Designing a minibinder against a topoisomerase

The target is a topoisomerase from Candidatus Thermoplasmatota, possibly a single domain of it.

Target sequence: MNIEESLDVVEQTIQELIIRNHTIPIIVEGKKDKISLQNLGIKGEIIIYNKGKSLTDFCDWIAKSNAEVIILTDWDRRGGMLCHRMMELFNGRVAYDTAFREIFAKHTMIKTVEGMDSWLQTMNKMIDQ

Starting binder sequence: MSEEFEEALRKAEEAAEKWIRENPNAKKPPRIIPKPLRDGSGYVALRYFDKDGKIKFIVYVYQ

Co-folded model of the target and the binder:
Amino acid sequence: MNIEESLDVVEQTIQELIIRNHTIPIIVEGKKDKISLQNLGIKGEIIIYNKGKSLTDFCDWIAKSNAEVIILTDWDRRGGMLCHRMMELFNGRVAYDTAFREIFAKHTMIKTVEGMDSWLQTMNKMIDQ
Amino acid sequence: MSEEFEEALRKAEEAAEKWIRENPNAKKPPRIIPKPLRDGSGYVALRYFDKDGKIKFIVYVYQ
Repeated sequence: MNIEESLDVVEQTIQELIIRNHTIPIIVEGKKDKISLQNLGIKGEIIIYNKGKSLTDFCDWIAKSNAEVIILTDWDRRGGMLCHRMMELFNGRVAYDTAFREIFAKHTMIKTVEGMDSWLQTMNKMIDQ
Repeated sequence: MSEEFEEALRKAEEAAEKWIRENPNAKKPPRIIPKPLRDGSGYVALRYFDKDGKIKFIVYVYQ
């Protein structure tokens, strides 16, 4: 898939993420990931993984208030392991959605949610019109 | 097309026109992206670049 096709897919995916996030929280790894998403128009709830809790305690806390979540950890090695562990802990308790993460991983050359804002700016400049 | 779709489209077009008037030196025009769904609902998105060149979306949902 060429750069223009990937950019179109990512932009459409961000629009759908904005809509889903009106009612469904997004879990990210850090504050810079949250800022990157807010810069892209995400206005709903964004939950930062609290490293001061065990992952089990964090996911238990999420499950008390949420029937569904979007998991959007980074798609590097550590972020993938974290995503996998969250899926295991949520299984049977919380509906989790990893599709946005999978699409961004396939269609960008970056590894992090933090980098999404900058990547989009760069790609749009390369397709300068 | 439904009246709700046409209203969402009108809102997106009006916002785009306002943005163009307020940003006469912008290098990239705003883009309107309609996404109707089979059940008659959907959204119309306005994609634009702010003064720092950052991509932004405004989404008008309809049912």

All structures and binding effects described here are predicted by computation, and none has been measured.

What does Leu9Lys/Lys35Arg/Phe57Tyr do to the starting binder? The variant ranks lower. It puts a charge in the first helix, exchanges one positive side chain for another in the first strand, and adds a hydroxyl in the third. Neither design can be placed reliably on the target, so contacts offer no explanation.

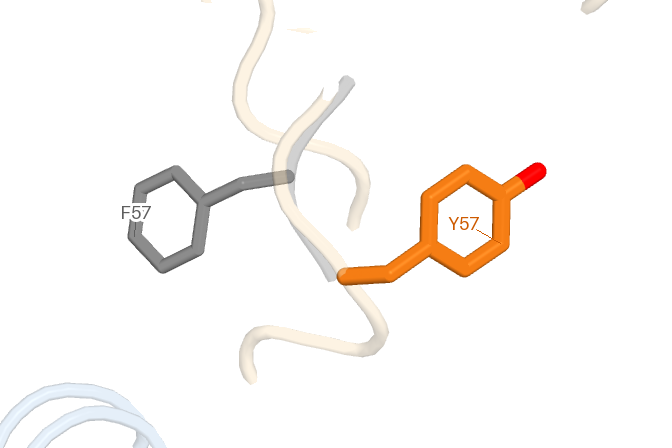
Phe57Tyr with the old binder overlaid on the new pose, old side chain gray and new orange; target residues, blue in close-ups, are too distant to appear. In every panel, a dashed line is a polar contact in that particular model; the discussion ignores those that don't recur across predictions.

How does Ile33Thr/Tyr43Trp/Lys54Thr fare, with a mutation in each of three strands? Predicted binding is weaker. Threonines replace a hydrophobic and a charged residue, and the ring at position 43 grows, but the binder still has no dependable position on the target.

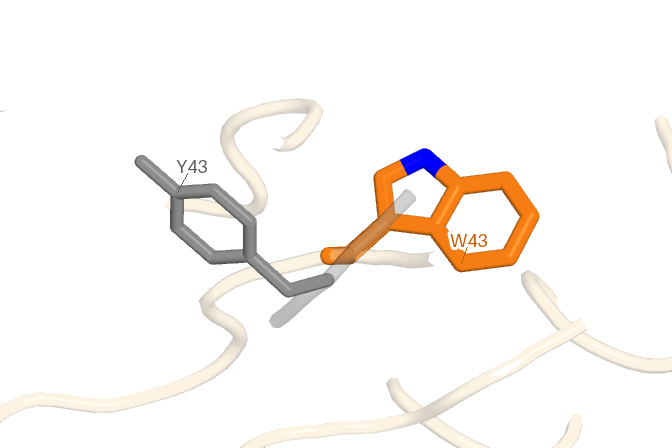
Tyr43Trp, old binder overlaid on the new pose, with no target residue near enough to draw.

What about Arg47Leu/Ile55Glu, in the second and third strands? This is a poorer predicted binder than the start. The sheet loses a positive charge and gains a negative one, and its placement remains too uncertain to interpret.

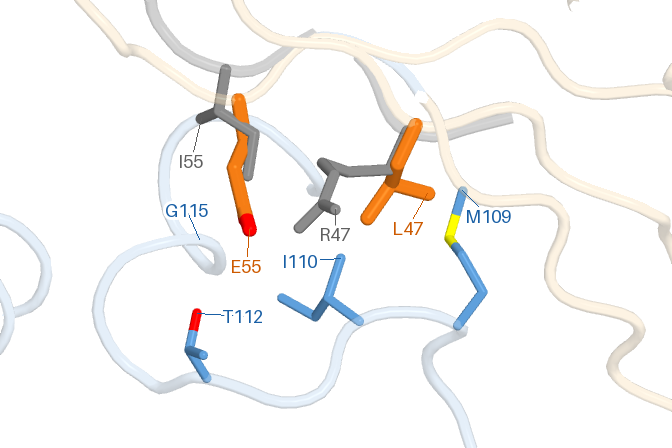
Arg47Leu/Ile55Glu, old binder overlaid on the new pose, near target Met109, Ile110, Thr112 and Gly115.

Where does Lys35Leu/Phe49Thr/Phe57Ile stand? It ranks lower. The first strand gives up a charge, and the second and third each lose an aromatic ring, with no credible interface emerging.

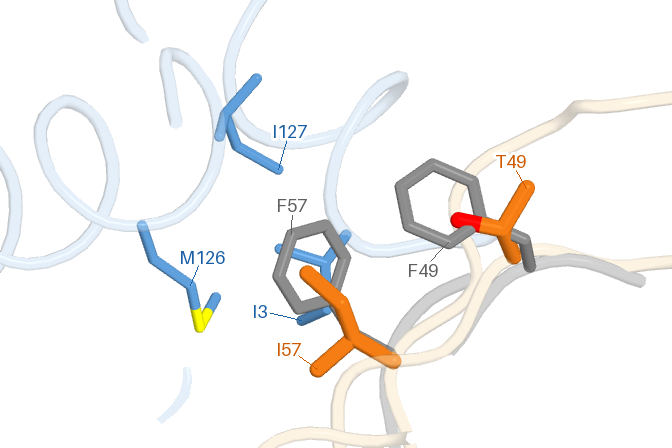
Phe49Thr/Phe57Ile, old binder overlaid on the new pose, near target Ile3, Met126 and Ile127.

What follows from Tyr43Thr/Gly53His? Predicted binding is weaker. This step shrinks a second-strand side chain and replaces a flexible third-strand glycine, but yields no trustworthy complex from which to read a cause.

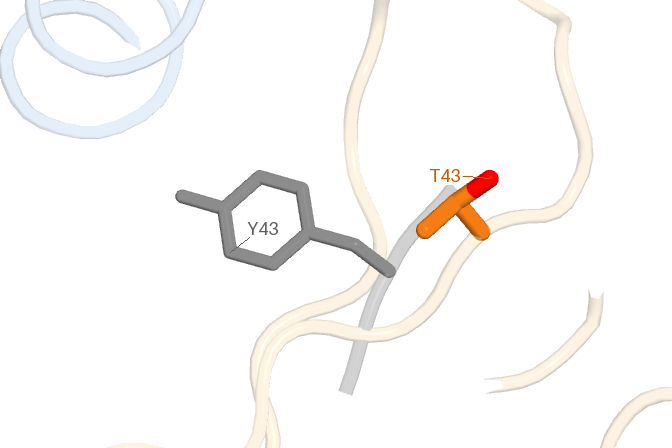
Tyr43Thr, old binder overlaid on the new pose, with no target residue in range.

How does Tyr43Val/Ile55Met compare? It ranks lower, so the start remains the parent sequence, the one on which mutations are made. A small branched residue in the second strand and a flexible hydrophobic one in the third leave the docking unresolved.

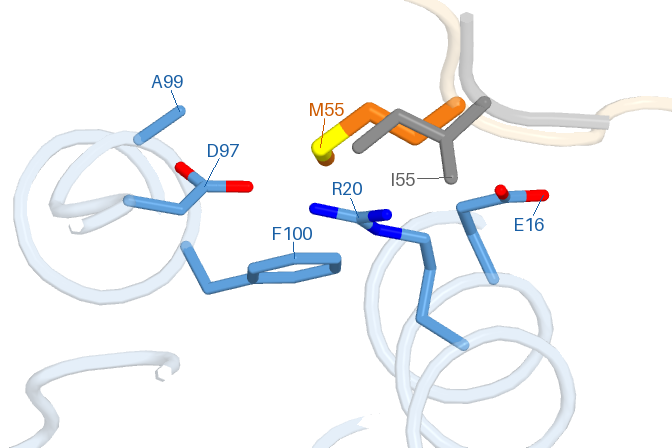
Ile55Met, old binder overlaid on the new pose, near target Glu16, Arg20, Asp97, Ala99 and Phe100.

What happens with Pro34Ile/Lys35Arg/Phe57Tyr? Predicted binding is far stronger, and this becomes the parent sequence. The binder now has a well-defined position against the target's helices. In its first strand, Arg35 forms salt bridges with target Asp8 and Glu11, lies against Gln12 and hydrogen-bonds to Gln15. Arginine's broad, positive tip suits such a cluster of acids and amides. In the third strand, Tyr57 hydrogen-bonds to target Glu11 and nestles against Glu11, Ile14, Gln15 and Leu40, while its backbone hydrogen-bonds to that of Leu40. Tyrosine offers this mixed surface both a ring and a polar hydroxyl.

Yet those two mutations also appear in the first step, which ranks lower. The difference must involve gaining Ile34, keeping Leu9, or both. Ile34 makes no lasting target contact, but proline lacks a backbone hydrogen-bond donor, so replacing it may regularize the strand. Lysine at position 9 might equally have disturbed the fold.

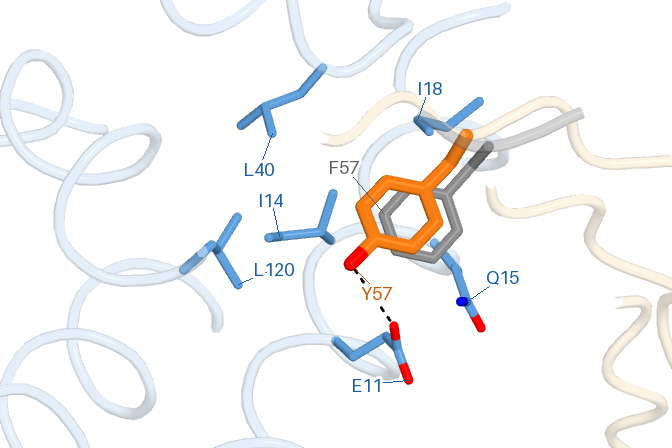
Phe57Tyr among target Glu11, Ile14, Gln15, Ile18, Leu40 and Leu120.

What does Ile55Val/Val61Ile do in the third strand? It ranks lower and is dropped. Position 55 still touches target Leu120 with one carbon fewer, and position 61 still touches target Ile19 with one more. Binder Phe49 even gains contact with target Asn124, so the contacts do not explain the decline.

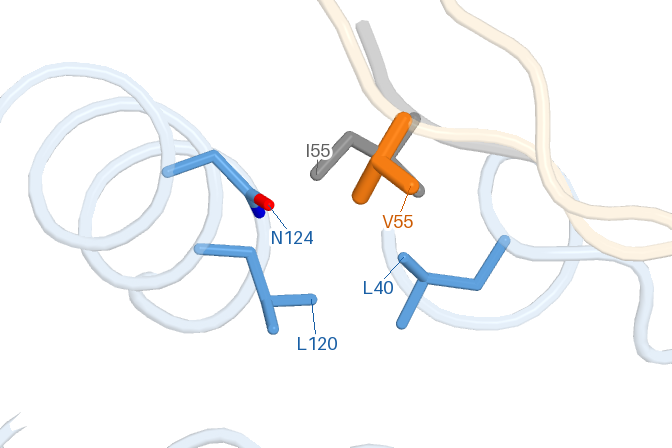
Ile55Val beside target Leu40, Leu120 and Asn124.

How does the parent sequence respond to Arg47Tyr/Val59Ala? It gives a much poorer predicted binder, with no reliable placement. In the parent, second-strand Arg47 forms a salt bridge with target Glu11, and third-strand Val59 rests on target Gln15, Ile18 and Ile19. Tyrosine cannot supply the charge, and alanine covers less of that largely hydrophobic patch; either loss could matter.

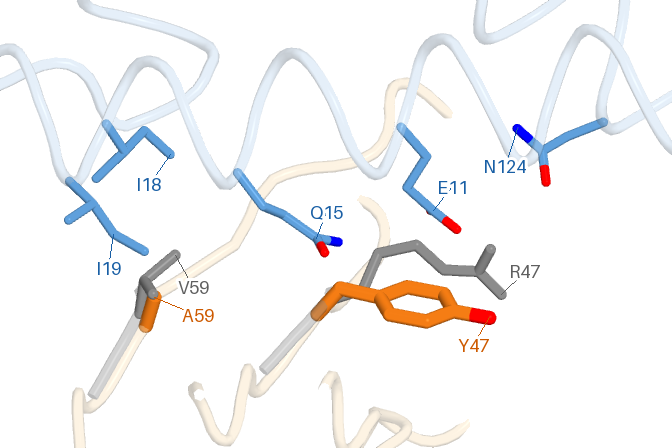
Arg47Tyr/Val59Ala overlaid on the earlier pose, with target Glu11, Gln15, Ile18, Ile19 and Asn124.

What is the effect of Tyr43Gln/Lys56Thr/Tyr57Leu? Predicted binding is far weaker, and the docking becomes uncertain. The parent's Tyr43 lies across target Gln15, Glu16 and Ile19, hydrogen-bonding to Gln15 and the Gln12 backbone. Its Lys56 leans on target Asn39 and hydrogen-bonds to that residue's backbone. Threonine has less reach, glutamine has no ring, and leucine lacks the hydroxyl that Tyr57 can offer target Glu11, so several supports may go at once.

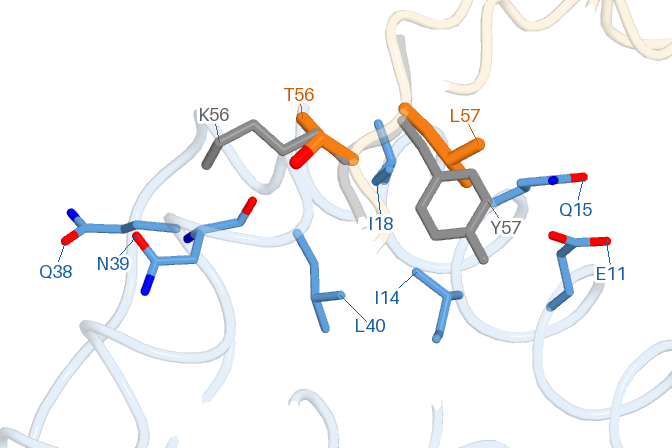
Lys56Thr/Tyr57Leu overlaid on the earlier pose, with target residues including Glu11, Ile14, Asn39 and Leu40.

What comes of Arg31Lys/Ile33Thr, both in the first strand? The design ranks higher and is carried forward as the parent sequence. Position 31 has no persistent target contact before or after. Ile33 only grazes target Glu11 and Gln15, and Thr33 has no regular partner. Binder Arg35 also loses its salt bridge to target Glu11, keeping the one to Asp8. These contacts do not account for the gain. Threonine favors strands and may suit a partly exposed site, but that is conjecture, and neither mutation is tested alone.

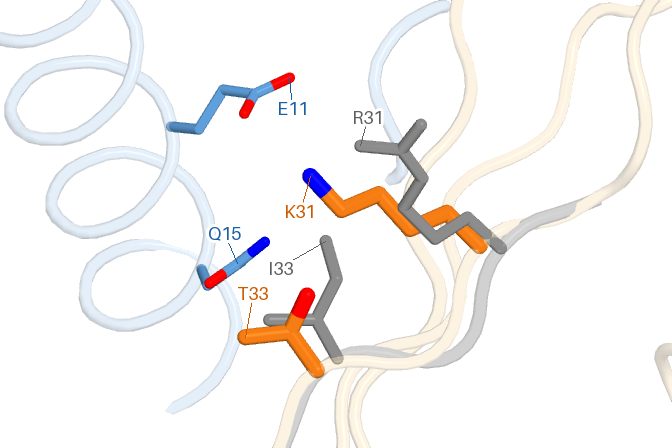
Arg31Lys/Ile33Thr with target Glu11 and Gln15.

Where does Arg35Tyr/Arg47Leu/Tyr57His land? It ranks far lower, without a dependable interface. In the parent sequence, Arg35 pairs with target Asp8, while Arg47 pairs with target Glu11 and hydrogen-bonds to Asn124. Removing both positive charges probably spoils the match to these acids, and histidine may fill Tyr57's place less well.

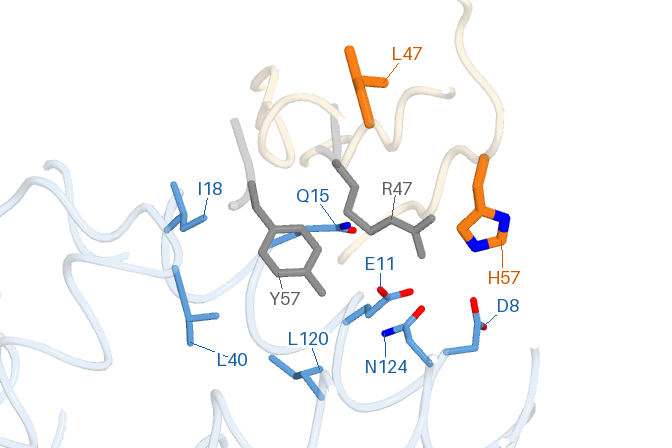
Arg47Leu/Tyr57His overlaid on the earlier pose, with target residues including Asp8, Glu11, Leu40 and Asn124.

And Lys28Thr/Tyr43Phe/Tyr57Arg? This is a far poorer predicted binder whose position is no longer clear. The parent's Lys28, in a loop, only brushes target Asp128. Phenylalanine keeps the ring at position 43 but has no hydroxyl for target Gln15, and arginine at 57 would bring a charge beside target Ile14 and Leu40. These two look likelier causes than the loop mutation, though the step cannot separate them.

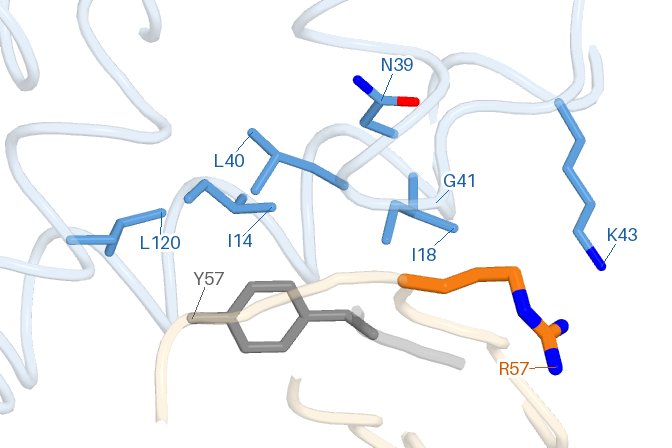
Tyr57Arg overlaid on the earlier pose, with target residues including Ile14, Ile18, Leu40 and Leu120.

What does Arg35Tyr/Phe49Leu bring? Predicted binding is much weaker, and the complex becomes ill-defined. Arg35 engages target Asp8, Gln12 and Gln15 in the parent, and a neutral tyrosine cannot preserve its salt bridge. Second-strand Phe49 sits against target Asn124, so losing its flat ring may contribute too.

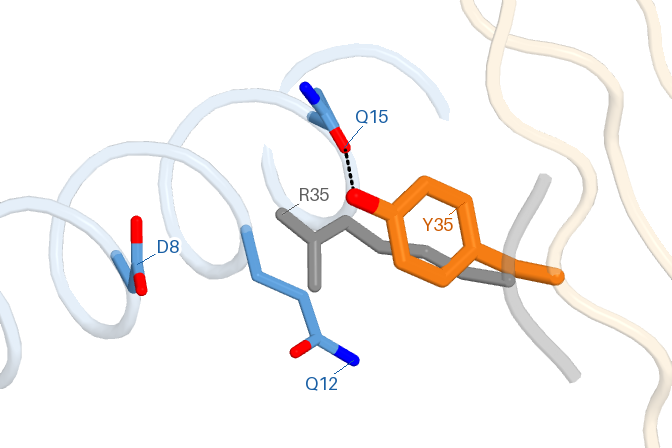
Arg35Tyr with target Asp8, Gln12 and Gln15.

How does Ala45Ile/Lys56Glu turn out? It ranks far lower and cannot be docked convincingly. The parent's Ala45, in the second strand, fits against target Gln15, where isoleucine may be too bulky. Glutamate reverses the charge at position 56 and, unlike lysine, cannot donate a side-chain hydrogen bond to the backbone of target Asn39.

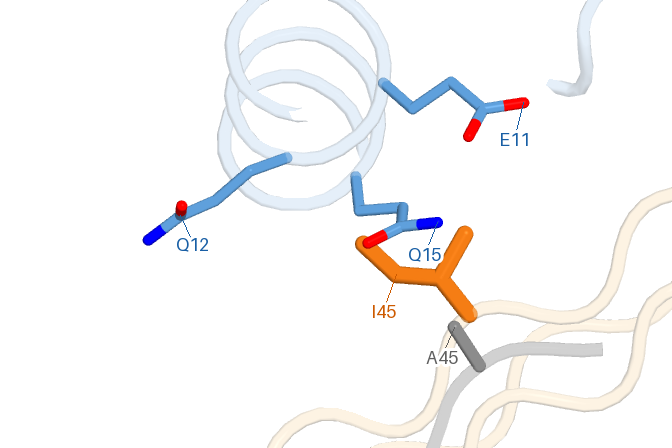
Ala45Ile overlaid on the earlier pose, with target Glu11, Gln12 and Gln15.

What happens when Arg35Ala/Leu37Ala/Gly42Arg alters the first two strands? Predicted binding is far weaker, although the binder still has a defined position. Ala35 loses arginine's contacts with target Asp8, Gln12 and Gln15. Ala37 settles against target Glu16, which Leu37 only skims, and position 42 has no consistent target contact either way. Binder Arg38 gains a salt bridge and a backbone hydrogen bond with Glu16, while binder Tyr43 loses touch with it. The new interactions apparently do not make up for those lost.

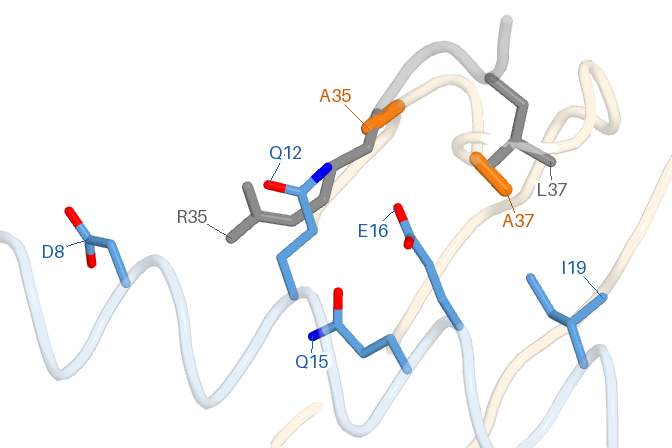
Arg35Ala/Leu37Ala with target Asp8, Gln12, Gln15, Glu16 and Ile19.

What does Arg35His/Lys56Thr/Val59Gln produce? The result is a much poorer predicted binder with uncertain docking. Histidine is shorter than arginine and mostly neutral, making it a less likely partner for target Asp8. Threonine may fall short of target Asn39, and glutamine puts a polar group where valine meets target Ile18 and Ile19.

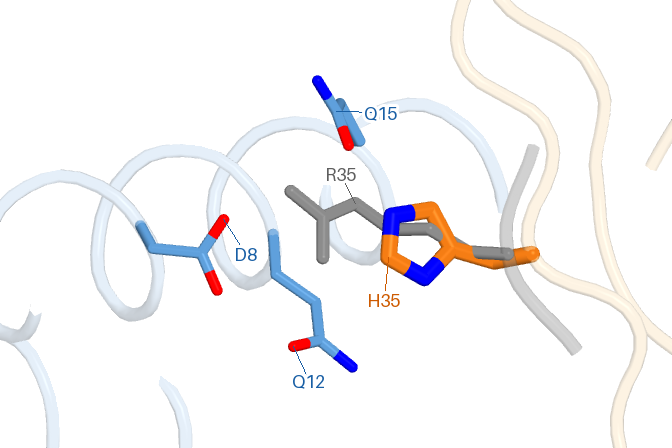
Arg35His overlaid on the earlier pose, with target Asp8, Gln12 and Gln15.

How does Tyr43Asn/Phe49Gln fare in the second strand? It ranks far lower, and no reliable complex remains. Amides can form hydrogen bonds, but probably cannot replace the broad surfaces that Tyr43 lays on target Gln15, Glu16 and Ile19 and that Phe49 presents to target Asn124.

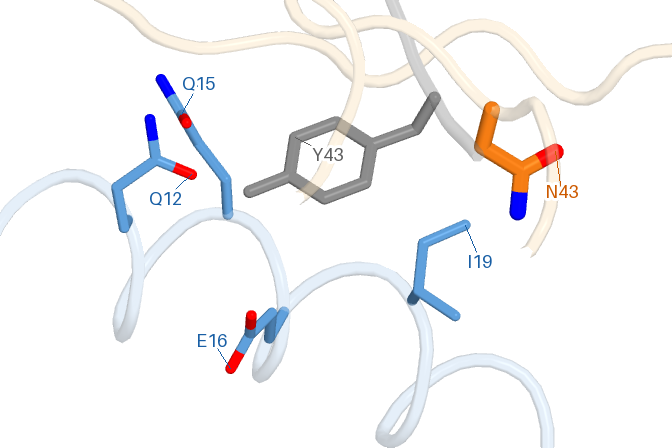
Tyr43Asn with target Gln12, Gln15, Glu16 and Ile19.

The best design overall carries Arg31Lys/Ile33Thr/Pro34Ile/Lys35Arg/Phe57Tyr. It ranks far higher than the start and has a confidently predicted interface.

Final binder sequence: MSEEFEEALRKAEEAAEKWIRENPNAKKPPKITIRPLRDGSGYVALRYFDKDGKIKYIVYVYQ

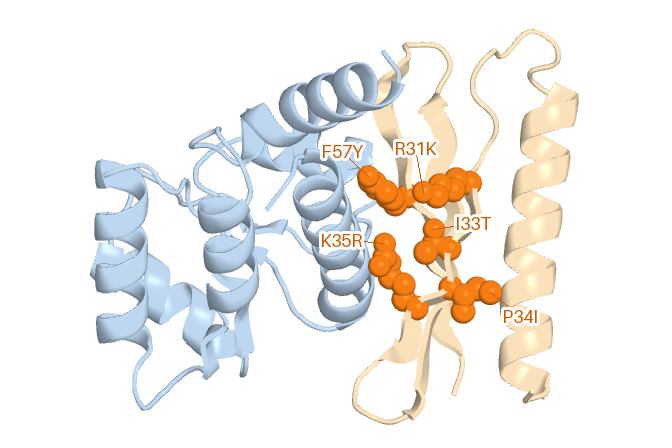
The final complex, target pale blue and binder pale orange, with side chains that differ from the start as orange spheres.

For this target, the predictions favor a sheet that brings positive charge to the acidic end of a helical surface and hydrophobic side chains to the patch beside it. On the binder, that means arginines at 35 and 47 for target Asp8 and Glu11, and lysine at 56 for target Asn39. Tyrosines at 43 and 57 combine ring contacts with hydrogen bonds to target Gln15 and Glu11 respectively, and the backbone at 57 pairs with target Leu40. A small Ala45 against target Gln15, Phe49 against Asn124, and branched Ile55, Val59 and Val61 over Leu120, Ile18 and Ile19 complete the interface. Lys31, Thr33 and Ile34 belong to the favored design without steadily touching the target.

The predictions disfavor neutralizing the arginines, replacing the tyrosines, enlarging Ala45, shortening Lys56 or reversing its charge, removing the Phe49 ring, and making Val59 smaller or polar. Each of these was tried alongside other mutations, so the evidence supports the overall pattern more firmly than any single position.